# Side-chain preferences of a minibinder against bacterial dihydrofolate reductase

The starting design was a 63-residue minibinder that rested two helices against bacterial dihydrofolate reductase.

Target sequence: MEINLIVAVDEKNGIGKDNKLPWHLPADLLHFKKLTTGFPIIMGRKTFDSIGRVLPNRRNIVISRQSNLEIPGAEVTDSLQGALDLCKDEKDVFIIGGAQIFGQALPLADSIYLTVIKHDFDADTFFPPIDKQNWKESTVCIEKPDEKNIYSYSFIKYIKA

Starting design: GKEEVYELLKELFIRYYALLDLYEEKKKKYGEKGPPTQAVYKMEVQVAKEFRAALAELKRLSQ

Folding the sequences together gives this model.
Amino acid sequence: MEINLIVAVDEKNGIGKDNKLPWHLPADLLHFKKLTTGFPIIMGRKTFDSIGRVLPNRRNIVISRQSNLEIPGAEVTDSLQGALDLCKDEKDVFIIGGAQIFGQALPLADSIYLTVIKHDFDADTFFPPIDKQNWKESTVCIEKPDEKNIYSYSFIKYIKA
Amino acid sequence: GKEEVYELLKELFIRYYALLDLYEEKKKKYGEKGPPTQAVYKMEVQVAKEFRAALAELKRLSQ
């Protein structure tokens, strides 16, 4: 089973502000959809609440310590290990946030799909530092702004060195 | 207030996510340049504008 992190960051490695994404980048949403469709997505409760729905065409797994939490259309577990155990027969799984879950998952990850948005959004929540001794860039795509995507951005895939 | 803008952002996210699926459906049936595909593309552009306006309003209300 391949454990993948997928995340968009601003130019200061920020991932959120006030428990929300401070940007709208349609190209990143399409990139996310293409990568994760057909595979499980694992997220914390705050990330699920921010999205506001179960995403179609993939298993949605939500980590929460609330013992009686039920989310129609999603699987609920109380830990990252519990979420990974639910996925033991899967080819790939995608960890989609938030910061606490990324911090727990980074030591276990095989790949990181990183989108870097070339703007400072004054974030209050950050992705952990990516140690270049442990991670090698496998692909990099640099993109210019367009009608829907008003910032420059890059798609970067890291694989475990 | 801020709560109404947060709910609007959730609604816009749901709408935009659905348009991604609709775009791919029309593209398969009519091609990228087909009028139905182009109509969905214009809807995507409009929703992106509304999303950015909502984010700007949220920032204003947080001052």
């Amino acid at each position: 089973m391949e454990i993948n992190l997928i995340v968009a960051v601003d130019e200061k490695n920020g991932i959120g502000k006030d428990n929300k994404l401070p940007w709208h980048l349609p190209a990143d949403l399409l990139h996310f959809k293409k990568l994760t469709t057909g595979f499980p997505i694992i997220m914390g409760r705050k990330t699920f609440d921010s999205i506001g729905r179960v995403l179609p065409n993939r298993r949605n797994i939500v980590i929460s310590r609330q013992s009686n939490l039920e989310i129609p259309g999603a699987e609920v577990t109380d830990s990252l290990q519990g979420a990974l155990d639910l996925c033991k027969d899967e080819k790939d799984v995608f960890i989609i946030g938030g910061a606490q879950i990324f911090g727990q998952a980074l030591p276990l990850a095989d790949s990181i799909y990183l989108t870097v948005i070339k703007h400072d959004f004054d974030a209050d929540t950050f992705f952990p530092p990516i140690d270049k001794q442990n991670w090698k860039e496998s692909t990099v795509c640099i993109e210019k702004p367009d009608e829907k995507n008003i910032y420059s951005y890059s798609f970067i895939k890291y694989i475990k060195a | 207030g801020k709560e109404e803008v947060y709910e609007l952002l959730k609604e816009l996210f749901i709408r935009y996510y659905a348009l991604l699926d609709l775009y791919e459906e029309k593209k398969k049936k009519y091609g990228e340049k087909g009028p139905p595909t182009q109509a969905v593309y214009k809807m995507e552009v409009q929703v992106a504008k509304e999303f950015r306006a909502a984010l700007a309003e949220l920032k204003r209300l947080s001052q």

On the binder's first helix, F13, Y17 and L20 covered a largely nonpolar patch formed by target L29, L30, I51, L55 and P56, while binder D21 paired with target K33. On the second helix, Y41, E44, V45 and R52 met the target loop bearing E147, K148 and I150, and binder F51 and L55 lay against the target stretch from P22 to H24.

All structures and mutational effects described here came from computation rather than experiment. Each variant was built on, and compared with, the best binder so far, termed the working design.

## 1. L20Y

Swapping in L20Y gave a far weaker predicted binder. Leucine had rested against target L29, L30 and K33, whereas the tyrosine variant could not be placed reliably. The rigid ring was probably a poor fit against this target helix.

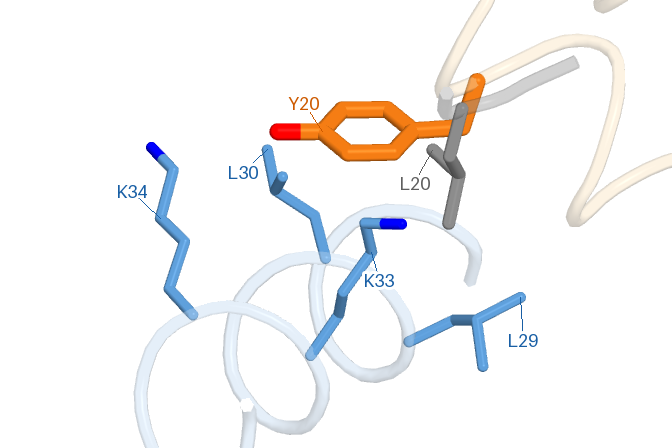
L20Y beside target L29, L30, K33 and K34, with the old side chain in gray, the new one in orange and target residues in blue. Each close-up shows one of several predicted models, with close polar atoms joined by dashes; a bond that most other predictions lack is treated as absent in the text.

## 2. F51Y+L55M

According to the prediction, F51Y+L55M made the binder much worse at holding the target. Binder F51 had contacted target H24, and binder L55 had covered target P22, W23 and H24. No dependable arrangement emerged, and the effect of the added hydroxyl could not be separated from that of the more flexible methionine.

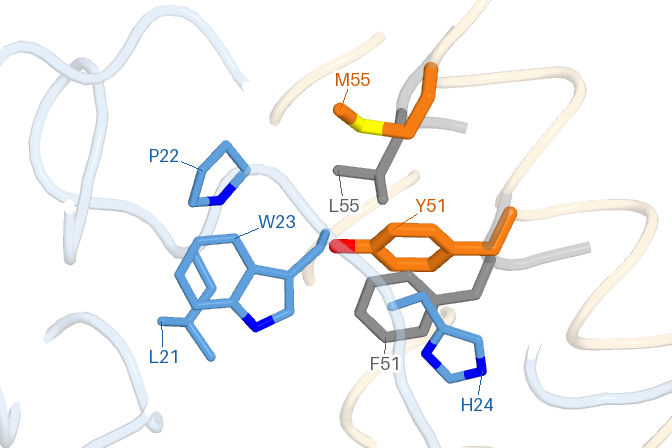
F51Y+L55M near target L21, P22, W23 and H24.

## 3. A48H+F51H

With A48H+F51H introduced, the computed affinity fell. Binder A48 had only grazed target H24, P26 and K148, and binder F51 had leaned on that same histidine. The variant's position was uncertain, leaving crowding at 48 and greater polarity at 51 as possible causes.

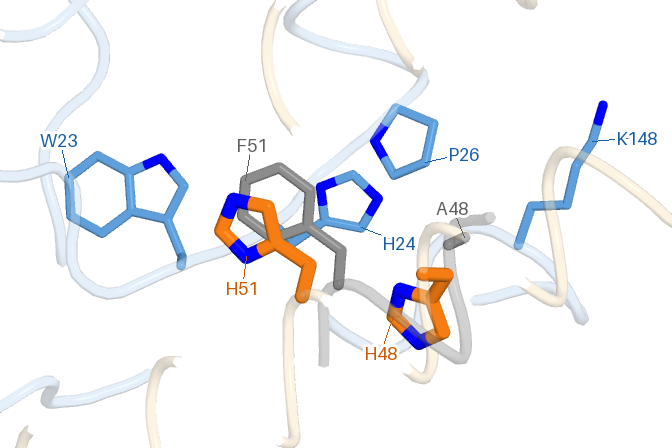
A48H+F51H with target W23, H24, P26 and K148.

## 4. D21Y+F51L

Placed in the working design, D21Y+F51L shifted predicted binding unfavorably. The mutations removed both the carboxylate paired with target K33 and the aromatic ring against target H24. Either loss might have mattered, but the complex was too uncertain to reveal new contacts.

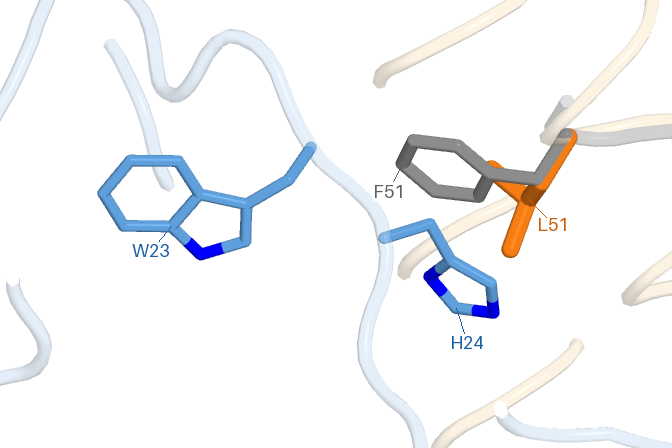
F51L near target W23 and H24, with the variant superimposed on the earlier design's pose.

## 5. D21Q+A48M

Predicted binding after D21Q+A48M was far weaker. Neutral glutamine could not retain the salt bridge to target K33, and methionine added bulk where alanine had brushed target H24, P26 and K148. No trustworthy binding mode resulted, and neither mutation could be singled out.

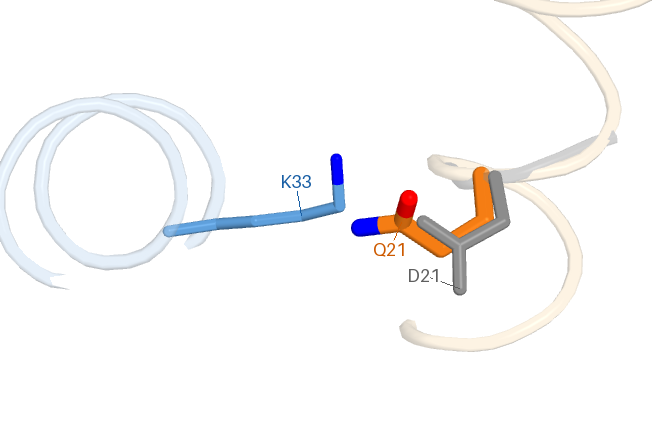
D21Q beside target K33, with the variant overlaid on the earlier design's pose.

## 6. Y17W

The Y17W mutant showed greatly enhanced predicted binding and became the working design. Tyrosine had contacted target L29, K33, L55 and P56 and hydrogen-bonded to target R58. Tryptophan kept that packing, reached target F32 and lay against R58 without the hydrogen bond. Broader coverage by the indole apparently outweighed the lost polar interaction.

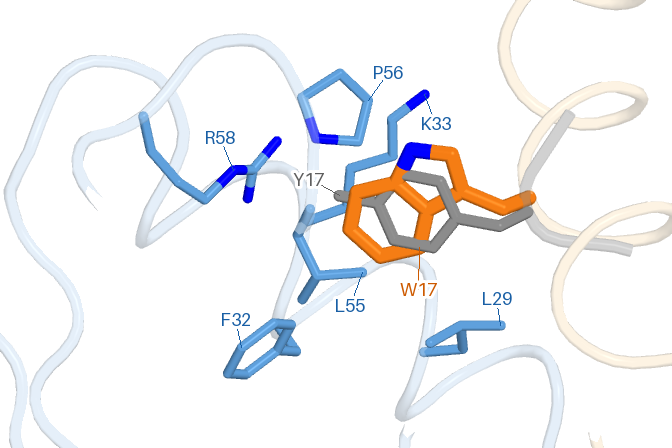
Y17W among target L29, F32, K33, L55, P56 and R58.

## 7. L20M

Swapping in L20M produced a much stronger predicted binder, and the mutation was carried forward with W17. Methionine touched target L29, L30 and K33, just as leucine had, while binder Y16 gained a hydrogen bond to target K148. An unbranched, flexible side chain may have let the surfaces settle together more comfortably.

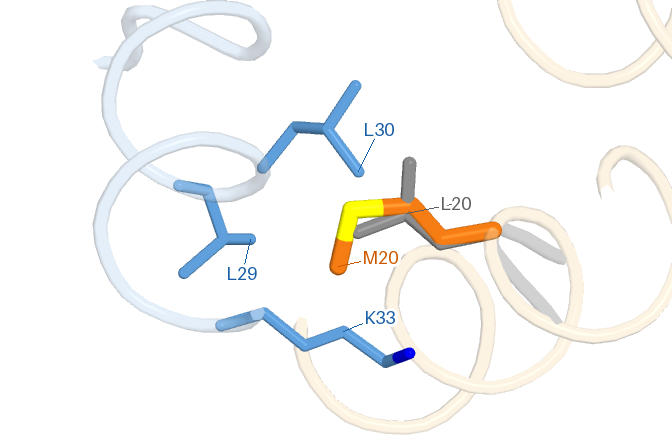
L20M against target L29, L30 and K33.

## 8. E44T

The prediction was that E44T made the binder far worse at holding the target. Glutamate had formed a salt bridge with target K148, which the short, neutral threonine scarcely reached. A new hydrogen bond from binder K10 to the target D49 backbone, and packing of binder A48 against target K148, evidently did not compensate.

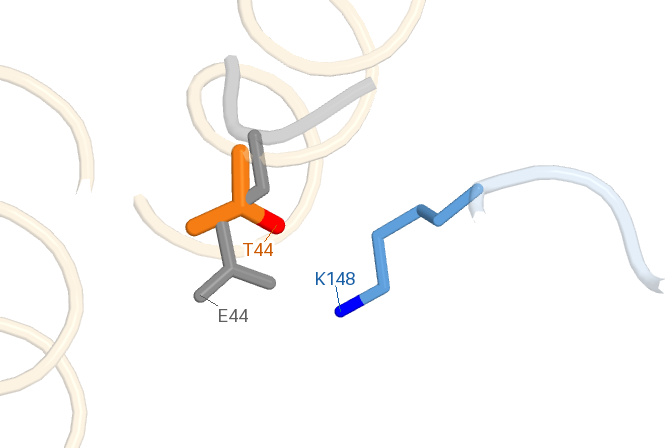
E44T next to target K148.

## 9. W17M

With W17M introduced, the modelled affinity fell sharply. The extensive tryptophan contacts shrank to glancing ones with target L29 and L55. Among other changes, binder F13 lost target L55 and binder Y16 lost its hydrogen bond to target K148. Hydrophobicity alone seemed insufficient at a site suited to a broad aromatic face.

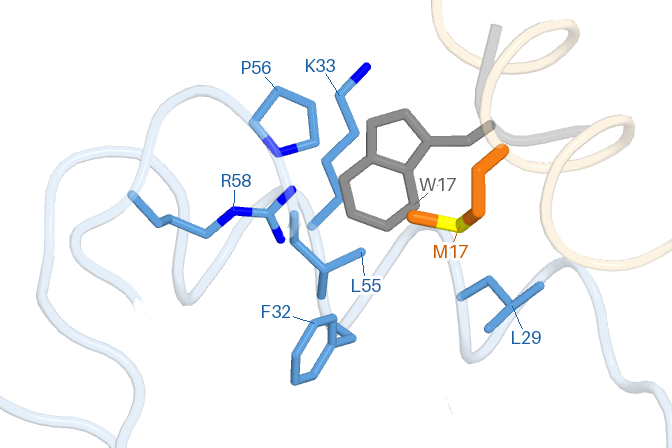
W17M with target L29, F32, K33, L55, P56 and R58.

## 10. E44D

E44D, placed in the working design, shifted computed binding very unfavorably. Aspartate kept the salt bridge to target K148 and packed against it, but binder Y16 lost its hydrogen bond to that lysine. Together with E44T, this suggested that the reach of glutamate mattered and that charge alone was not enough.

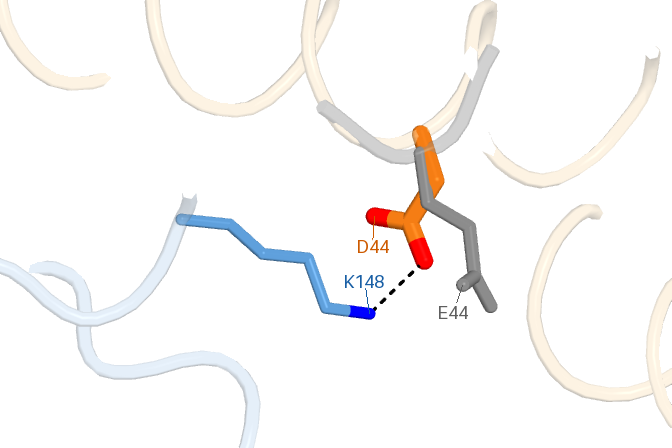
E44D beside target K148.

## 11. V45Y

Binding after V45Y was predicted to be weaker. Valine had touched both E147 and K148 of the target, whereas tyrosine retained only E147. Although binder Y16 and Y41 gained packing against target H24 and E147, respectively, the large ring probably fitted this loop less well than compact valine.

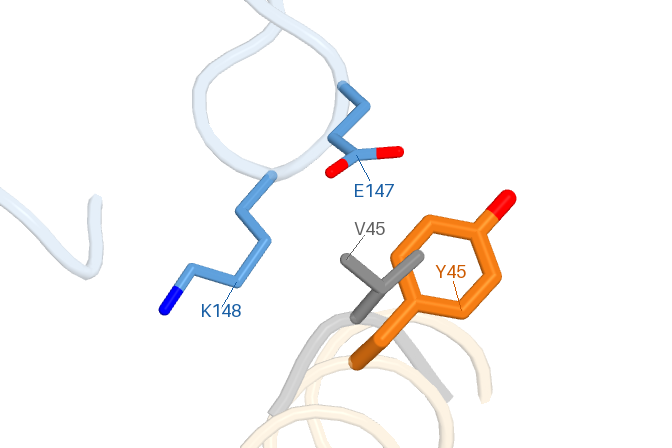
V45Y near target E147 and K148.

## 12. M20R

In the M20R mutant, predicted binding was greatly diminished. Methionine had lain against target L29, L30 and K33, but the arginine variant found no reliable placement. A positive charge was plausibly unwelcome beside these leucines and the like-charged lysine.

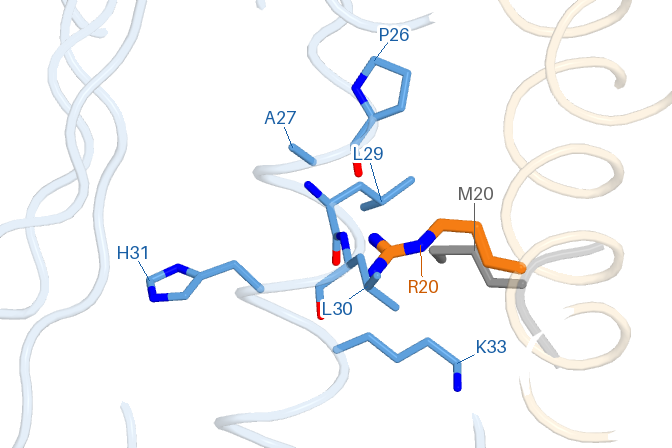
M20R near target L29, L30, H31 and K33, with the variant superimposed on the earlier design's pose.

## 13. Y16W

Swapping in Y16W left the binder far weaker in the prediction. Tyrosine had rested on target P26 and hydrogen-bonded to target K148. Tryptophan contacted target H24, P26 and L29 but lacked that bond, suggesting that the hydroxyl was worth more here than extra aromatic surface.

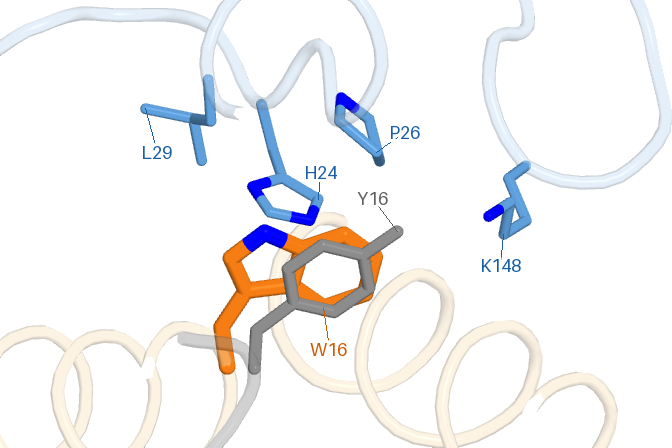
Y16W among target H24, P26, L29 and K148.

## 14. A48T

According to the prediction, A48T made the binder neither appreciably better nor worse at holding the target. Threonine packed against target H24 and K148, which alanine had only skimmed. The site seemed to accommodate a little extra volume without rewarding it, and alanine was retained.

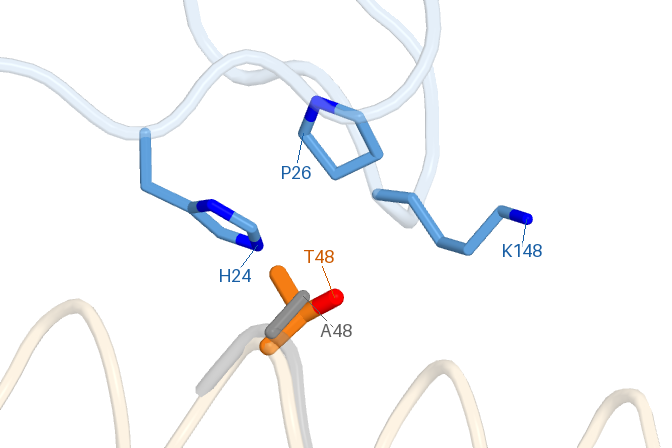
A48T with target H24, P26 and K148.

## 15. Y6E+I14F

With Y6E+I14F introduced, the predicted affinity rose, and both mutations joined the working design. Glutamate kept tyrosine's contact with target K20 and added a salt bridge. Phenylalanine extended isoleucine's contact with target R53 to target I51 and L55. Meanwhile, binder F13 lost target I51, and binder K10 gained a hydrogen bond to the target D49 backbone. Charge pairing, wider nonpolar coverage or both could have produced the gain.

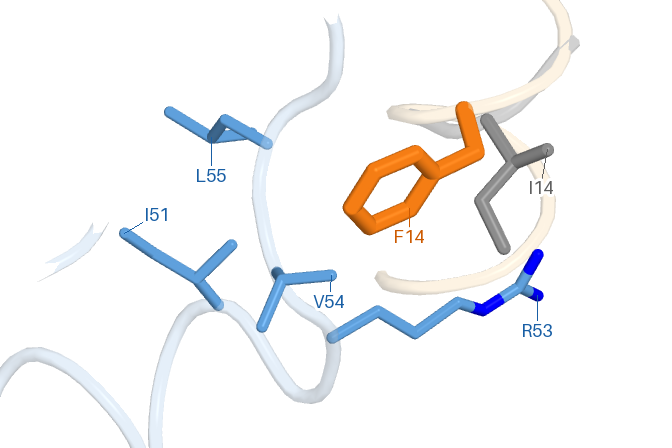
I14F against target I51, R53, V54 and L55.

## 16. A48S

Placed in the new working design, A48S left computed binding about where it was and was not kept. Serine replaced alanine's faint contacts with a hydrogen bond to target H24, against which binder R52 now also packed. The bond may merely have repaid the cost of removing water from the hydroxyl.

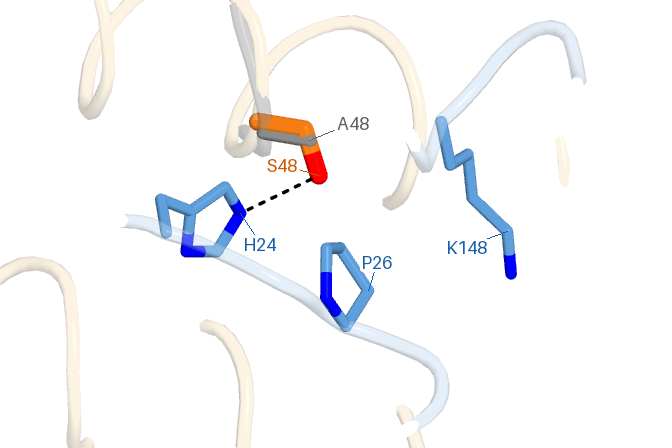
A48S near target H24, P26 and K148.

## 17. F51P

Modelled binding after F51P was much weaker. Phenylalanine had rested on target H24, but proline made no persistent contact and the binder shifted. Despite some new packing elsewhere, binder M20 lost target K33 and binder Y16 lost its bond to target K148. Lacking a backbone amide hydrogen, proline probably disturbed the second helix in addition to removing the aromatic ring.

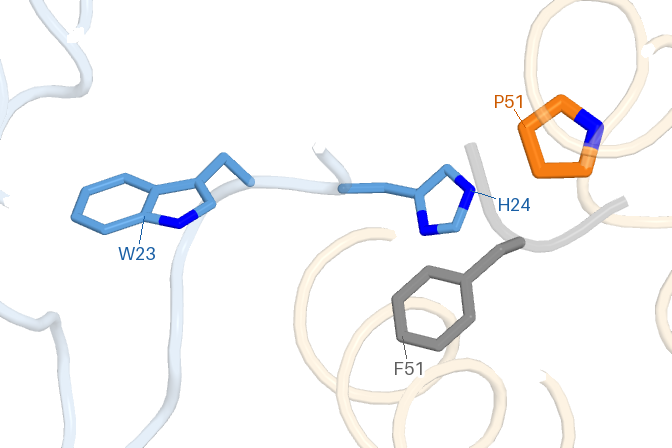
F51P beside target W23 and H24.

## 18. V45K

The V45K mutant had severely diminished predicted binding. Lysine preserved valine's contacts with target E147 and K148 and formed a salt bridge to E147, while binder E11 paired with target R53. These contacts did not explain the loss, although repulsion from target K148 was one possibility.

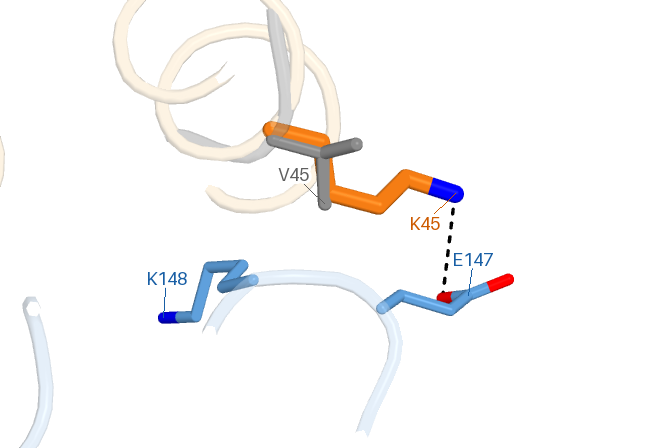
V45K with target E147 and K148.

## 19. A48T

Swapping in A48T, now alongside E6 and F14, gave a variant predicted to bind much like the working design. Threonine again firmed up alanine's slight contacts with target H24 and K148. Binder Y41 gained packing against target E147, and binder R52 hydrogen-bonded to the target H24 backbone. The added contacts brought no clear benefit, so alanine remained.

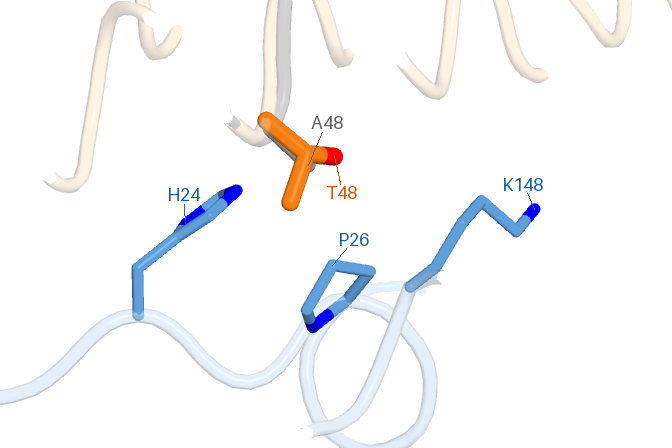
A48T beside target H24, P26 and K148.

## The final design and the preferences of the target

The best design overall carried Y6E+I14F+Y17W+L20M. Its interface was modelled with confidence, and it was predicted to bind far better than the starting design.

Final design: GKEEVEELLKELFFRYWALMDLYEEKKKKYGEKGPPTQAVYKMEVQVAKEFRAALAELKRLSQ

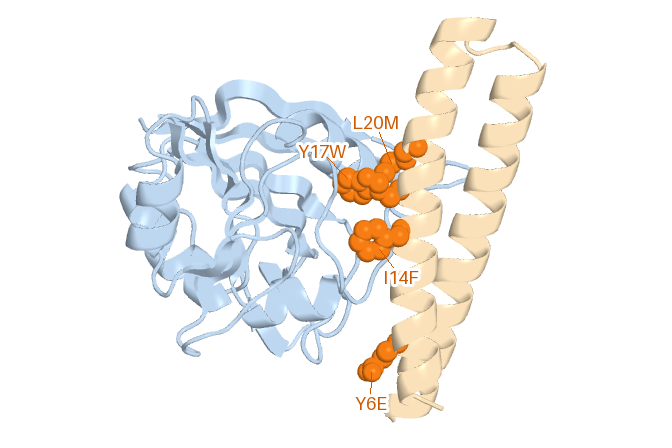
The whole final complex, with the target in pale blue, the binder in pale orange and the side chains that differ from the start as orange spheres.

On the binder's first helix, the predictions favored a broad aromatic side chain at position 17, with tryptophan spanning the surface around target L29, F32 and L55, and a flexible, uncharged methionine at position 20. Binder F13 and D21 flanked these with nonpolar packing and a salt bridge to target K33, though neither was tested alone. Glutamate at 6, facing target K20, and phenylalanine at 14, facing target I51, R53 and L55, were favored as a pair.

Around target K148, the predictions preferred a hydrogen-bonding tyrosine at binder position 16, the full length of glutamate at 44 and compact valine at 45. Binder position 48 accepted alanine, serine and threonine about equally. Binder F51 and L55 covered the target loop from P22 to H24, and every variant that altered F51 fared worse, although only proline was tested singly.

The predictions argued against tyrosine or arginine at binder position 20, loss of the ring at 17, tryptophan at 16, shorter side chains at 44, bulky or positive ones at 45, and proline at 51. Overall, they favored side chains matched to each site in shape and reach, and additional contacts alone were no guarantee of stronger predicted binding.